Target, a bacterial BolA family transcriptional regulator: METNTIAELIKSGLNNAQVEVKDTTGGGDHFSAIVVSDDFQGLSLVDQHQLVYKSLGKYLTKEIHALQLKTLTMSEWNKNNSEE

Starting minibinder, 93 residues: SIAIVTIPLSVIKKLDESNMKTYILKDKDGNPVKLSVFQDKKGNPMFIIRHRGNAPMIMISKDTKKGEIPKFENGITIEFKEDDTIEVTIDLN

Predicted complex (target, then binder):
């Protein structure tokens, strides 16, 4: 599965999301993603991750065999950038 | 330093989001590293690694073949072993 396809699936399930996806093995089935969206505000870490998993639908576990996921609000993303 | 945690699949099968098992480790500076393990509603193993303000979650398909060692960012590897255990290796350097 292509990284861009995963990024678009995640973006389609969230409002104004920024998504970065990497293929961690080069095999097209193990991925790492960073997702930035204010839809995460007020949610627990587990609930934030579940929201992303929902946007991936049936592709999760079929074509996506493993996913390492990090979720951030826009505020948290901007704070990380200013700390560089 | 490298932390290694071995978890029987029989243990993971009894866990969920409300009933996670947490392993506590320390890095070389004494900071806690917390590995929480559970499975999702479909039976896929889930891992949360909390270290120094980072808390990525890793999902691995329950149908992963034994002997495959997927590599993840931040020095994390997870292997499904032939003896029905999962071995999590965390590079803490």
């Amino acid at each position: 599965m292509e990284t861009n396809t995963i990024a678009e699936l995640i973006k389609s399930g969230l409002n104004n999301a920024q998504v970065e996806v990497k293929d961690t093995t080069g095999g097209g089935d193990h991925f790492s993603a960073i997702v930035v969206s204010d839809d995460f505000q007020g949610l627990s870490l587990v609930d934030q991750h579940q929201l992303v998993y929902k946007s991936l639908g049936k592709y999760l576990t079929k074509e996506i065999h493993a996913l390492q996921l990090k979720t951030l609000t826009m505020s948290e993303w901007n704070k990380n950038n200013s700390e560089e | 330093s490298i932390a290694i945690v071995t978890i029987p699949l029989s243990v993971i099968k009894k866990l969920d989001e409300s009933n996670m098992k947490t392993y506590i480790l320390k890095d070389k500076d004494g900071n806690p590293v917390k590995l929480s393990v559970f499975q999702d509603k479909k039976g896929n193993p889930m891992f949360i690694i909390r270290h120094r303000g980072n808390a990525p979650m890793i999902m691995i398909s329950k149908d992963t073949k034994k002997g495959e060692i997927p590599k993840f960012e931040n020095g994390i590897t997870i292997e499904f072993k032939e003896d029905d255990t999962i071995e999590v290796t965390i590079d803490l350097n």

The site combines an exposed strand edge (target A66 to K70) with a helix (target L45 to Y53) and a loop (target L60 to H65). Binder M57, M59 and S61 form backbone hydrogen bonds with target L69, L67 and H65, respectively, while binder F72 and E73 reach the target sheet from the next strand. All structures and outcomes here are model predictions, not experimental results. Each mutant is compared with the baseline, the best design so far.

The predicted effect of I60V is to leave binding comparable to the starting baseline. Both isoleucine and valine only graze target H65 and A66. Valine preserves a branched, hydrophobic side chain suited to a strand, and the missing carbon appears dispensable. The baseline keeps isoleucine.

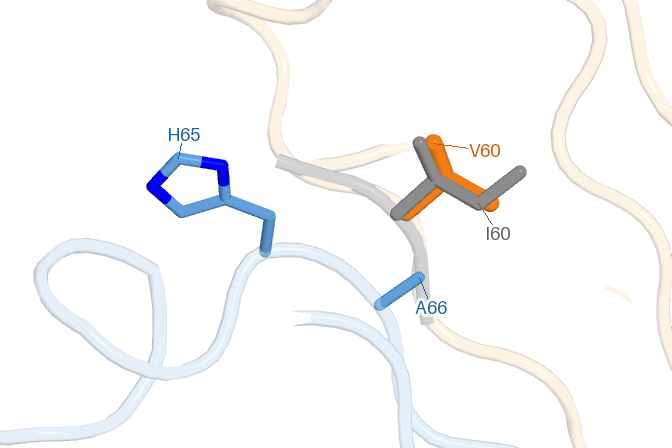
I60V beside target H65 and A66, with the old side chain in gray, the new one in orange and target residues in blue. The close-ups each come from a single predicted structure, whose polar contacts are dashed; the description keeps to bonds found in a majority of the models.

For predicted binding, N74D is beneficial. In this binder loop, asparagine makes only marginal contact with target Q68, whereas aspartate forms a hydrogen bond with it. The carboxylate is a strong acceptor, which may account for the gain. N74D enters the baseline.

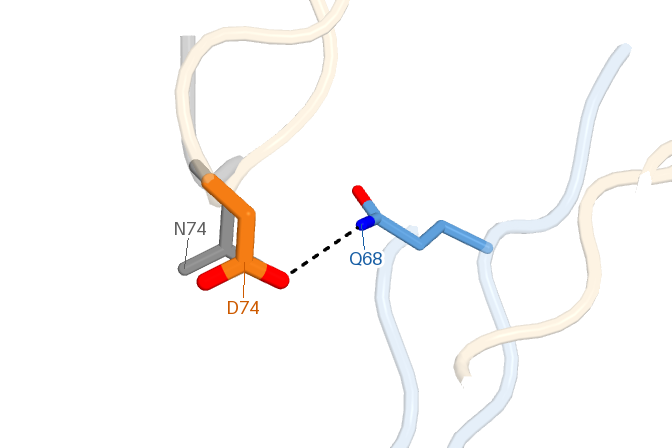
N74D beside target Q68.

The M57Y mutant is predicted to bind worse than the baseline. Methionine lies against target H49 and Y53. Tyrosine keeps the strand pairing and the target H49 contact, packs against target L45 and L69, and hydrogen bonds to the backbone of L45. However, it leaves target Y53, and binder I48 loses its contact with target L45. A flexible chain may fit this helix better than a rigid ring.

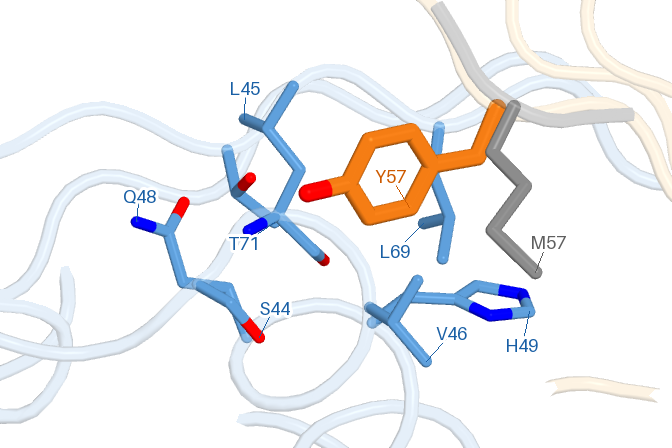
M57Y among target residues including L45, V46, H49 and L69.

With N54E, the binder is expected to bind as before. A hydrogen bond to target K70 becomes a salt bridge, but binder D74 loses its hydrogen bond to target Q68. The two changes may offset each other, and the mutation is not retained.

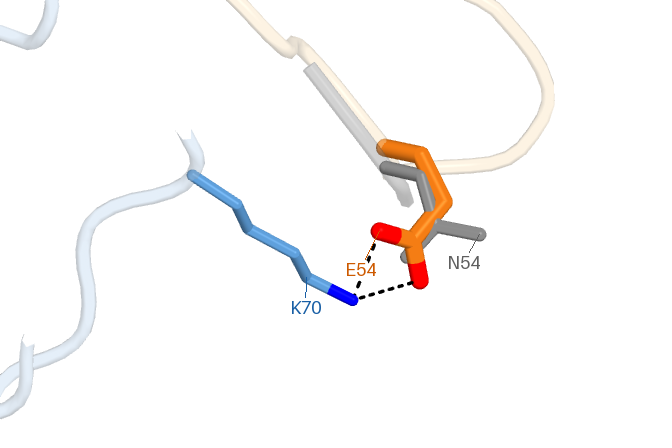
N54E beside target K70.

When E73V is introduced, predicted binding goes down. Glutamate forms a salt bridge with target K22 and both packs against and hydrogen bonds to target S32. Valine keeps only the backbone hydrogen bond to target Q68, and the bond from binder D74 to that residue also disappears. This polar patch seems to need the reach and charge of the carboxylate.

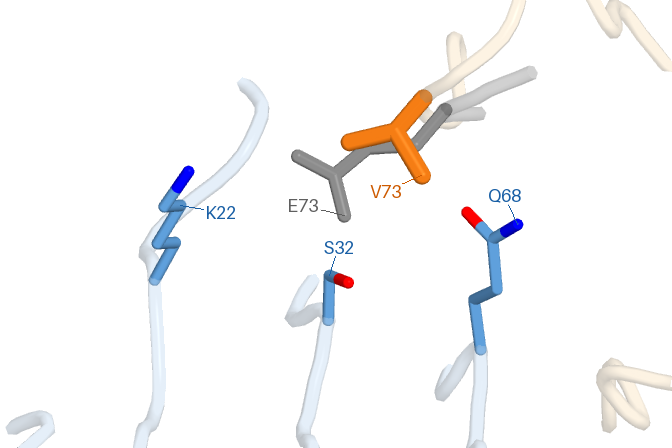
E73V with target K22, S32 and Q68.

Modelling A55M suggests poorer binding. Alanine already rests against target L45, and methionine finds no additional partner. Nearby, binder P56 gains contact with target Q68 while binder M57 separates from target Y53, so the added bulk may shift the strand against the helix.

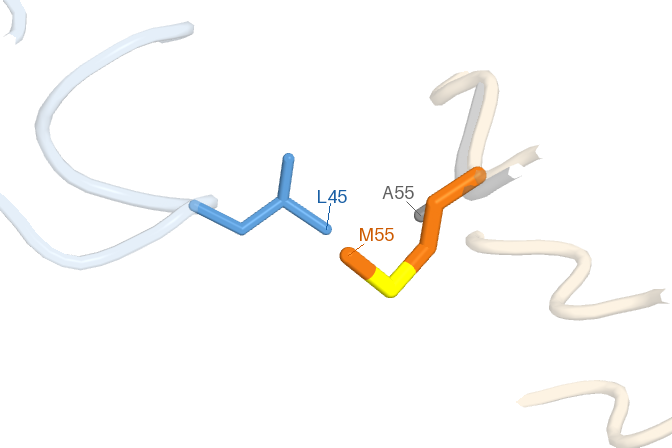
A55M beside target L45.

The effect of I58T is to reduce predicted binding. Threonine still lies against target Q68, but binder M57 loses target Y53 and binder E73 loses target S32. New contacts from binder P56 and K71 apparently do not compensate. The smaller, more polar side chain may support the surrounding interface less well.

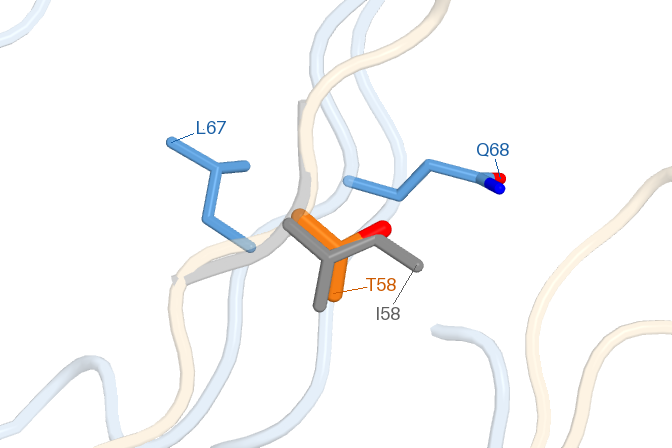
I58T with target L67 and Q68.

For predicted binding, R50L is severely harmful on this baseline. Arginine, on the strand preceding the pairing strand, only brushes target L45. The mutant cannot be placed reliably on the target, and so slight an original contact does not explain the size of the loss.

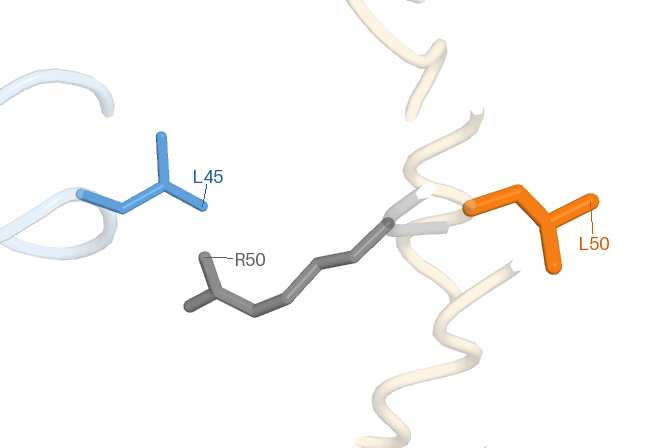
R50L laid onto the earlier design's pose, beside target L45.

Compared with the baseline, the F72T mutant is computed to bind worse. Phenylalanine covers target A66 and Q68. Threonine stays against Q68 and adds a hydrogen bond to it, but no longer reaches A66, and binder E73 loses its hydrogen bond to target S32. The broad nonpolar surface of the ring is probably worth more than the new polar contact.

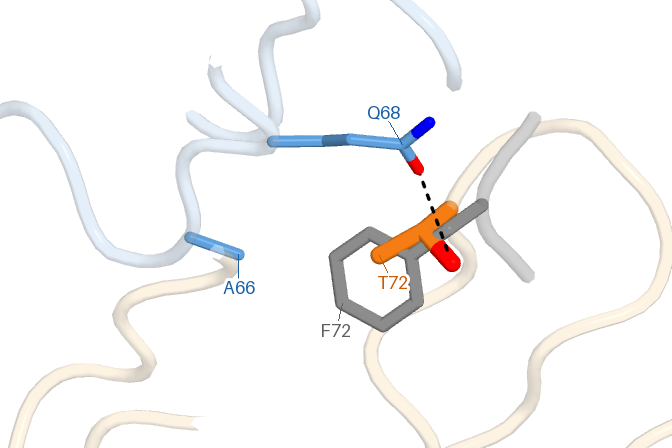
F72T with target A66 and Q68.

Carrying I60N, the binder is expected to bind far less readily, and no dependable complex emerges. Isoleucine has little contact with target H65 and A66, but sits between binder M59 and S61, which both pair with the target backbone. Since valine is tolerated, a hydrophobic, strand-favoring residue may be needed to hold this segment in shape.

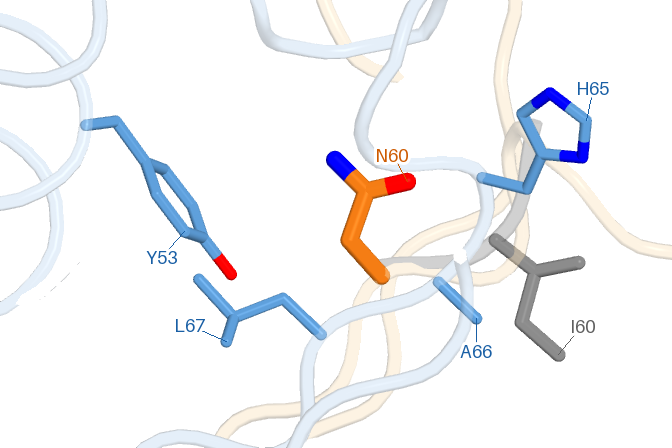
I60N laid onto the earlier design's pose, with target Y53, H65, A66 and L67.

If M57P is made, predicted binding falls sharply, leaving the bound arrangement uncertain. Methionine supplies both packing on target H49 and Y53 and backbone pairing with target L69. Proline lacks an amide hydrogen and constrains the backbone, so it probably disrupts the pairing that tyrosine preserves.

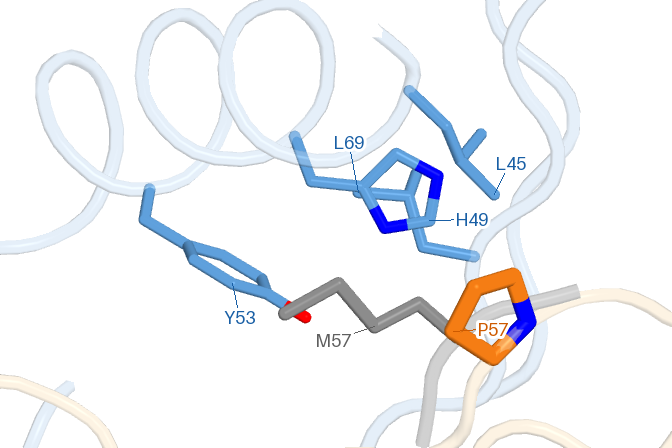
M57P with target L45, H49, Y53 and L69.

Modelling R50W points to weaker binding. Tryptophan packs against target L45, which arginine scarcely reaches, but binder M59 loses contact with target T61 and binder D74 loses its hydrogen bond to target Q68. The large ring may gain its local contact at the expense of fit elsewhere.

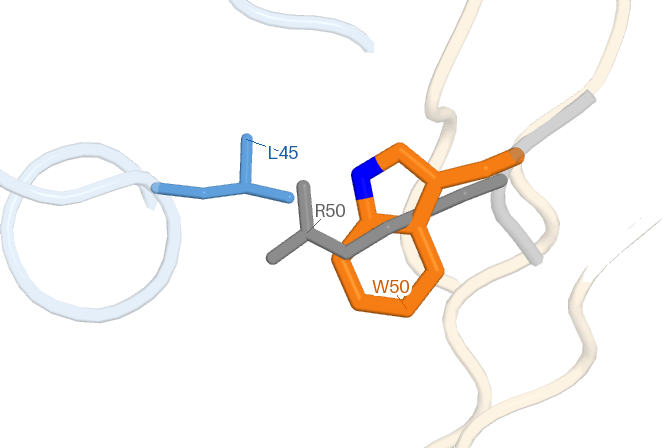
R50W beside target L45.

The predicted effect of P56Q is improved binding. Proline only skims target H49, Q68 and L69, whereas glutamine hydrogen bonds to Q68 and lies against target K70. The polar network rearranges: binder D74 trades its bond to target Q68 for a salt bridge with target K70, which loses its hydrogen bond to binder N54. Both the new network and the removal of proline from a strand may contribute. P56Q joins N74D in the baseline.

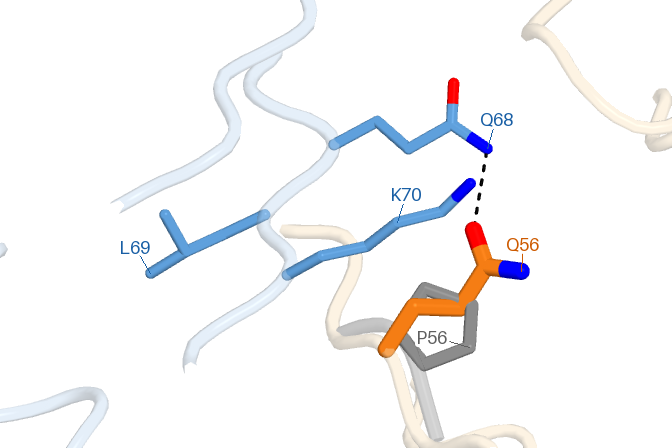
P56Q with target Q68, L69 and K70.

For computed binding, P70I is favorable. Proline packs against target H30, while isoleucine makes only light contact with target H30 and A66. Elsewhere, binder N44 gains packing on target T61 and binder E73 loses packing on target S32. These contacts do not readily explain the gain, although isoleucine may better suit the strand that carries binder F72 and E73. P70I is carried forward.

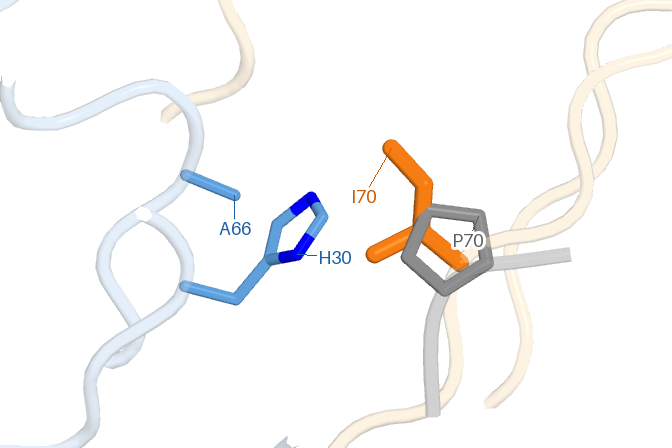
P70I with target H30 and A66.

The R50I mutant is predicted to be equivalent to this baseline. Isoleucine turns the glancing contact with target L45 into packing, with no other contact changes. Closer hydrophobic contact here appears to add little, and arginine stays.

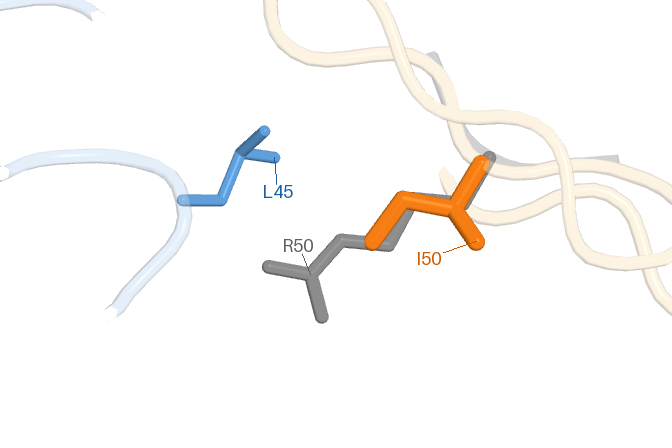
R50I beside target L45.

With S61D, the binder is expected to engage the target much as before. Like serine, aspartate rests against target T61 and H65 and keeps the backbone bond to H65, which needs no particular side-chain group. Gains elsewhere, including a bond from binder D74 to target Q68, accompany losses such as binder F72 on target A66. The baseline is unchanged.

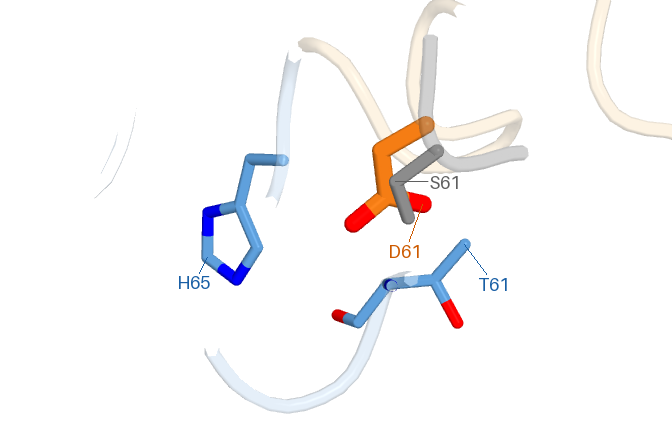
S61D with target T61 and H65.

When R50L is made in the baseline that now includes P56Q and P70I, predicted binding stays about level. Leucine, like arginine, hardly contacts target L45, and it is not adopted. The contrast with its earlier large loss suggests a dependence on background, although the contribution of either intervening mutation cannot be isolated.

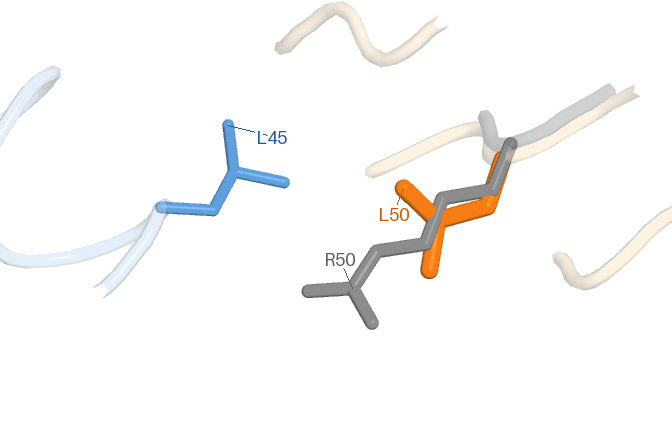
R50L beside target L45.

Modelling I58H suggests poorer binding. Histidine still packs against target Q68, but binder E73 loses its hydrogen bond to target S32 and binder D74 its salt bridge with target K70. Binder M20, N54 and E68 gain contacts with target V46, K70 and H65, respectively, without making up the difference. As with threonine, a polar replacement of different shape seems to unsettle neighboring interactions.

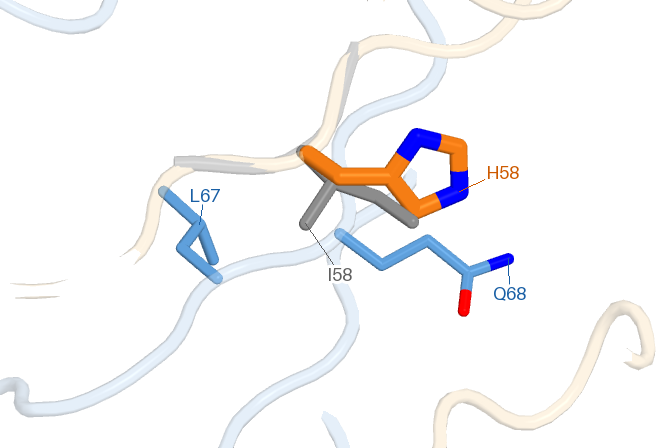
I58H with target L67 and Q68.

The best design overall, P56Q/P70I/N74D, has a confidently modelled interface and is predicted to bind far better than the start: SIAIVTIPLSVIKKLDESNMKTYILKDKDGNPVKLSVFQDKKGNPMFIIRHRGNAQMIMISKDTKKGEIIKFEDGITIEFKEDDTIEVTIDLN

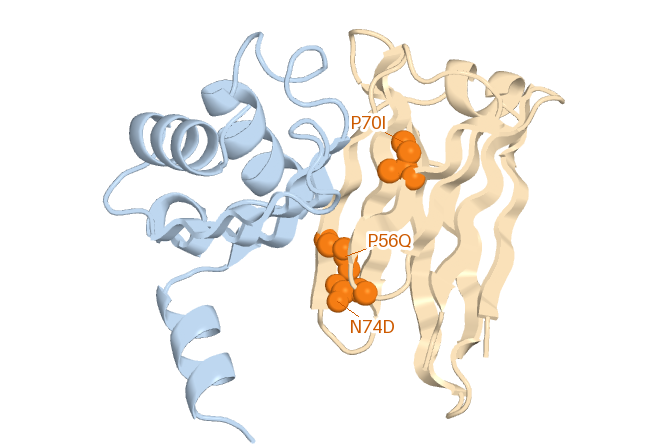
The final complex, with the target in pale blue, the binder in pale orange and the side chains of P56Q/P70I/N74D as orange spheres.

For this target, the predictions favor a binder that pairs with the exposed strand edge through the backbone of positions 57, 59 and 61, with flexible hydrophobic side chains alongside. Binder M57 meets target V46, H49 and Y53, and binder M59 meets target Y53, L60 and T61. They also favor a small residue at binder position 55, isoleucine at 58, a branched hydrophobic residue at 60 and an aromatic ring at 72 over target A66 and Q68. The polar face of the target sheet is best matched by binder Q56 at target Q68 and by acidic residues at binder positions 73 and 74, facing target K22 and K70.

The predictions disfavor proline at binder strand positions 56, 57 and 70, added bulk at 55, tyrosine at 57, polar replacements at 58, 60 or 72, and loss of the carboxylate at 73. Binder positions 54 and 61 accept the acidic residues tried without benefit. At binder position 50, tryptophan is unfavorable and tolerance of leucine depends on the rest of the sequence, so arginine remains the safer choice.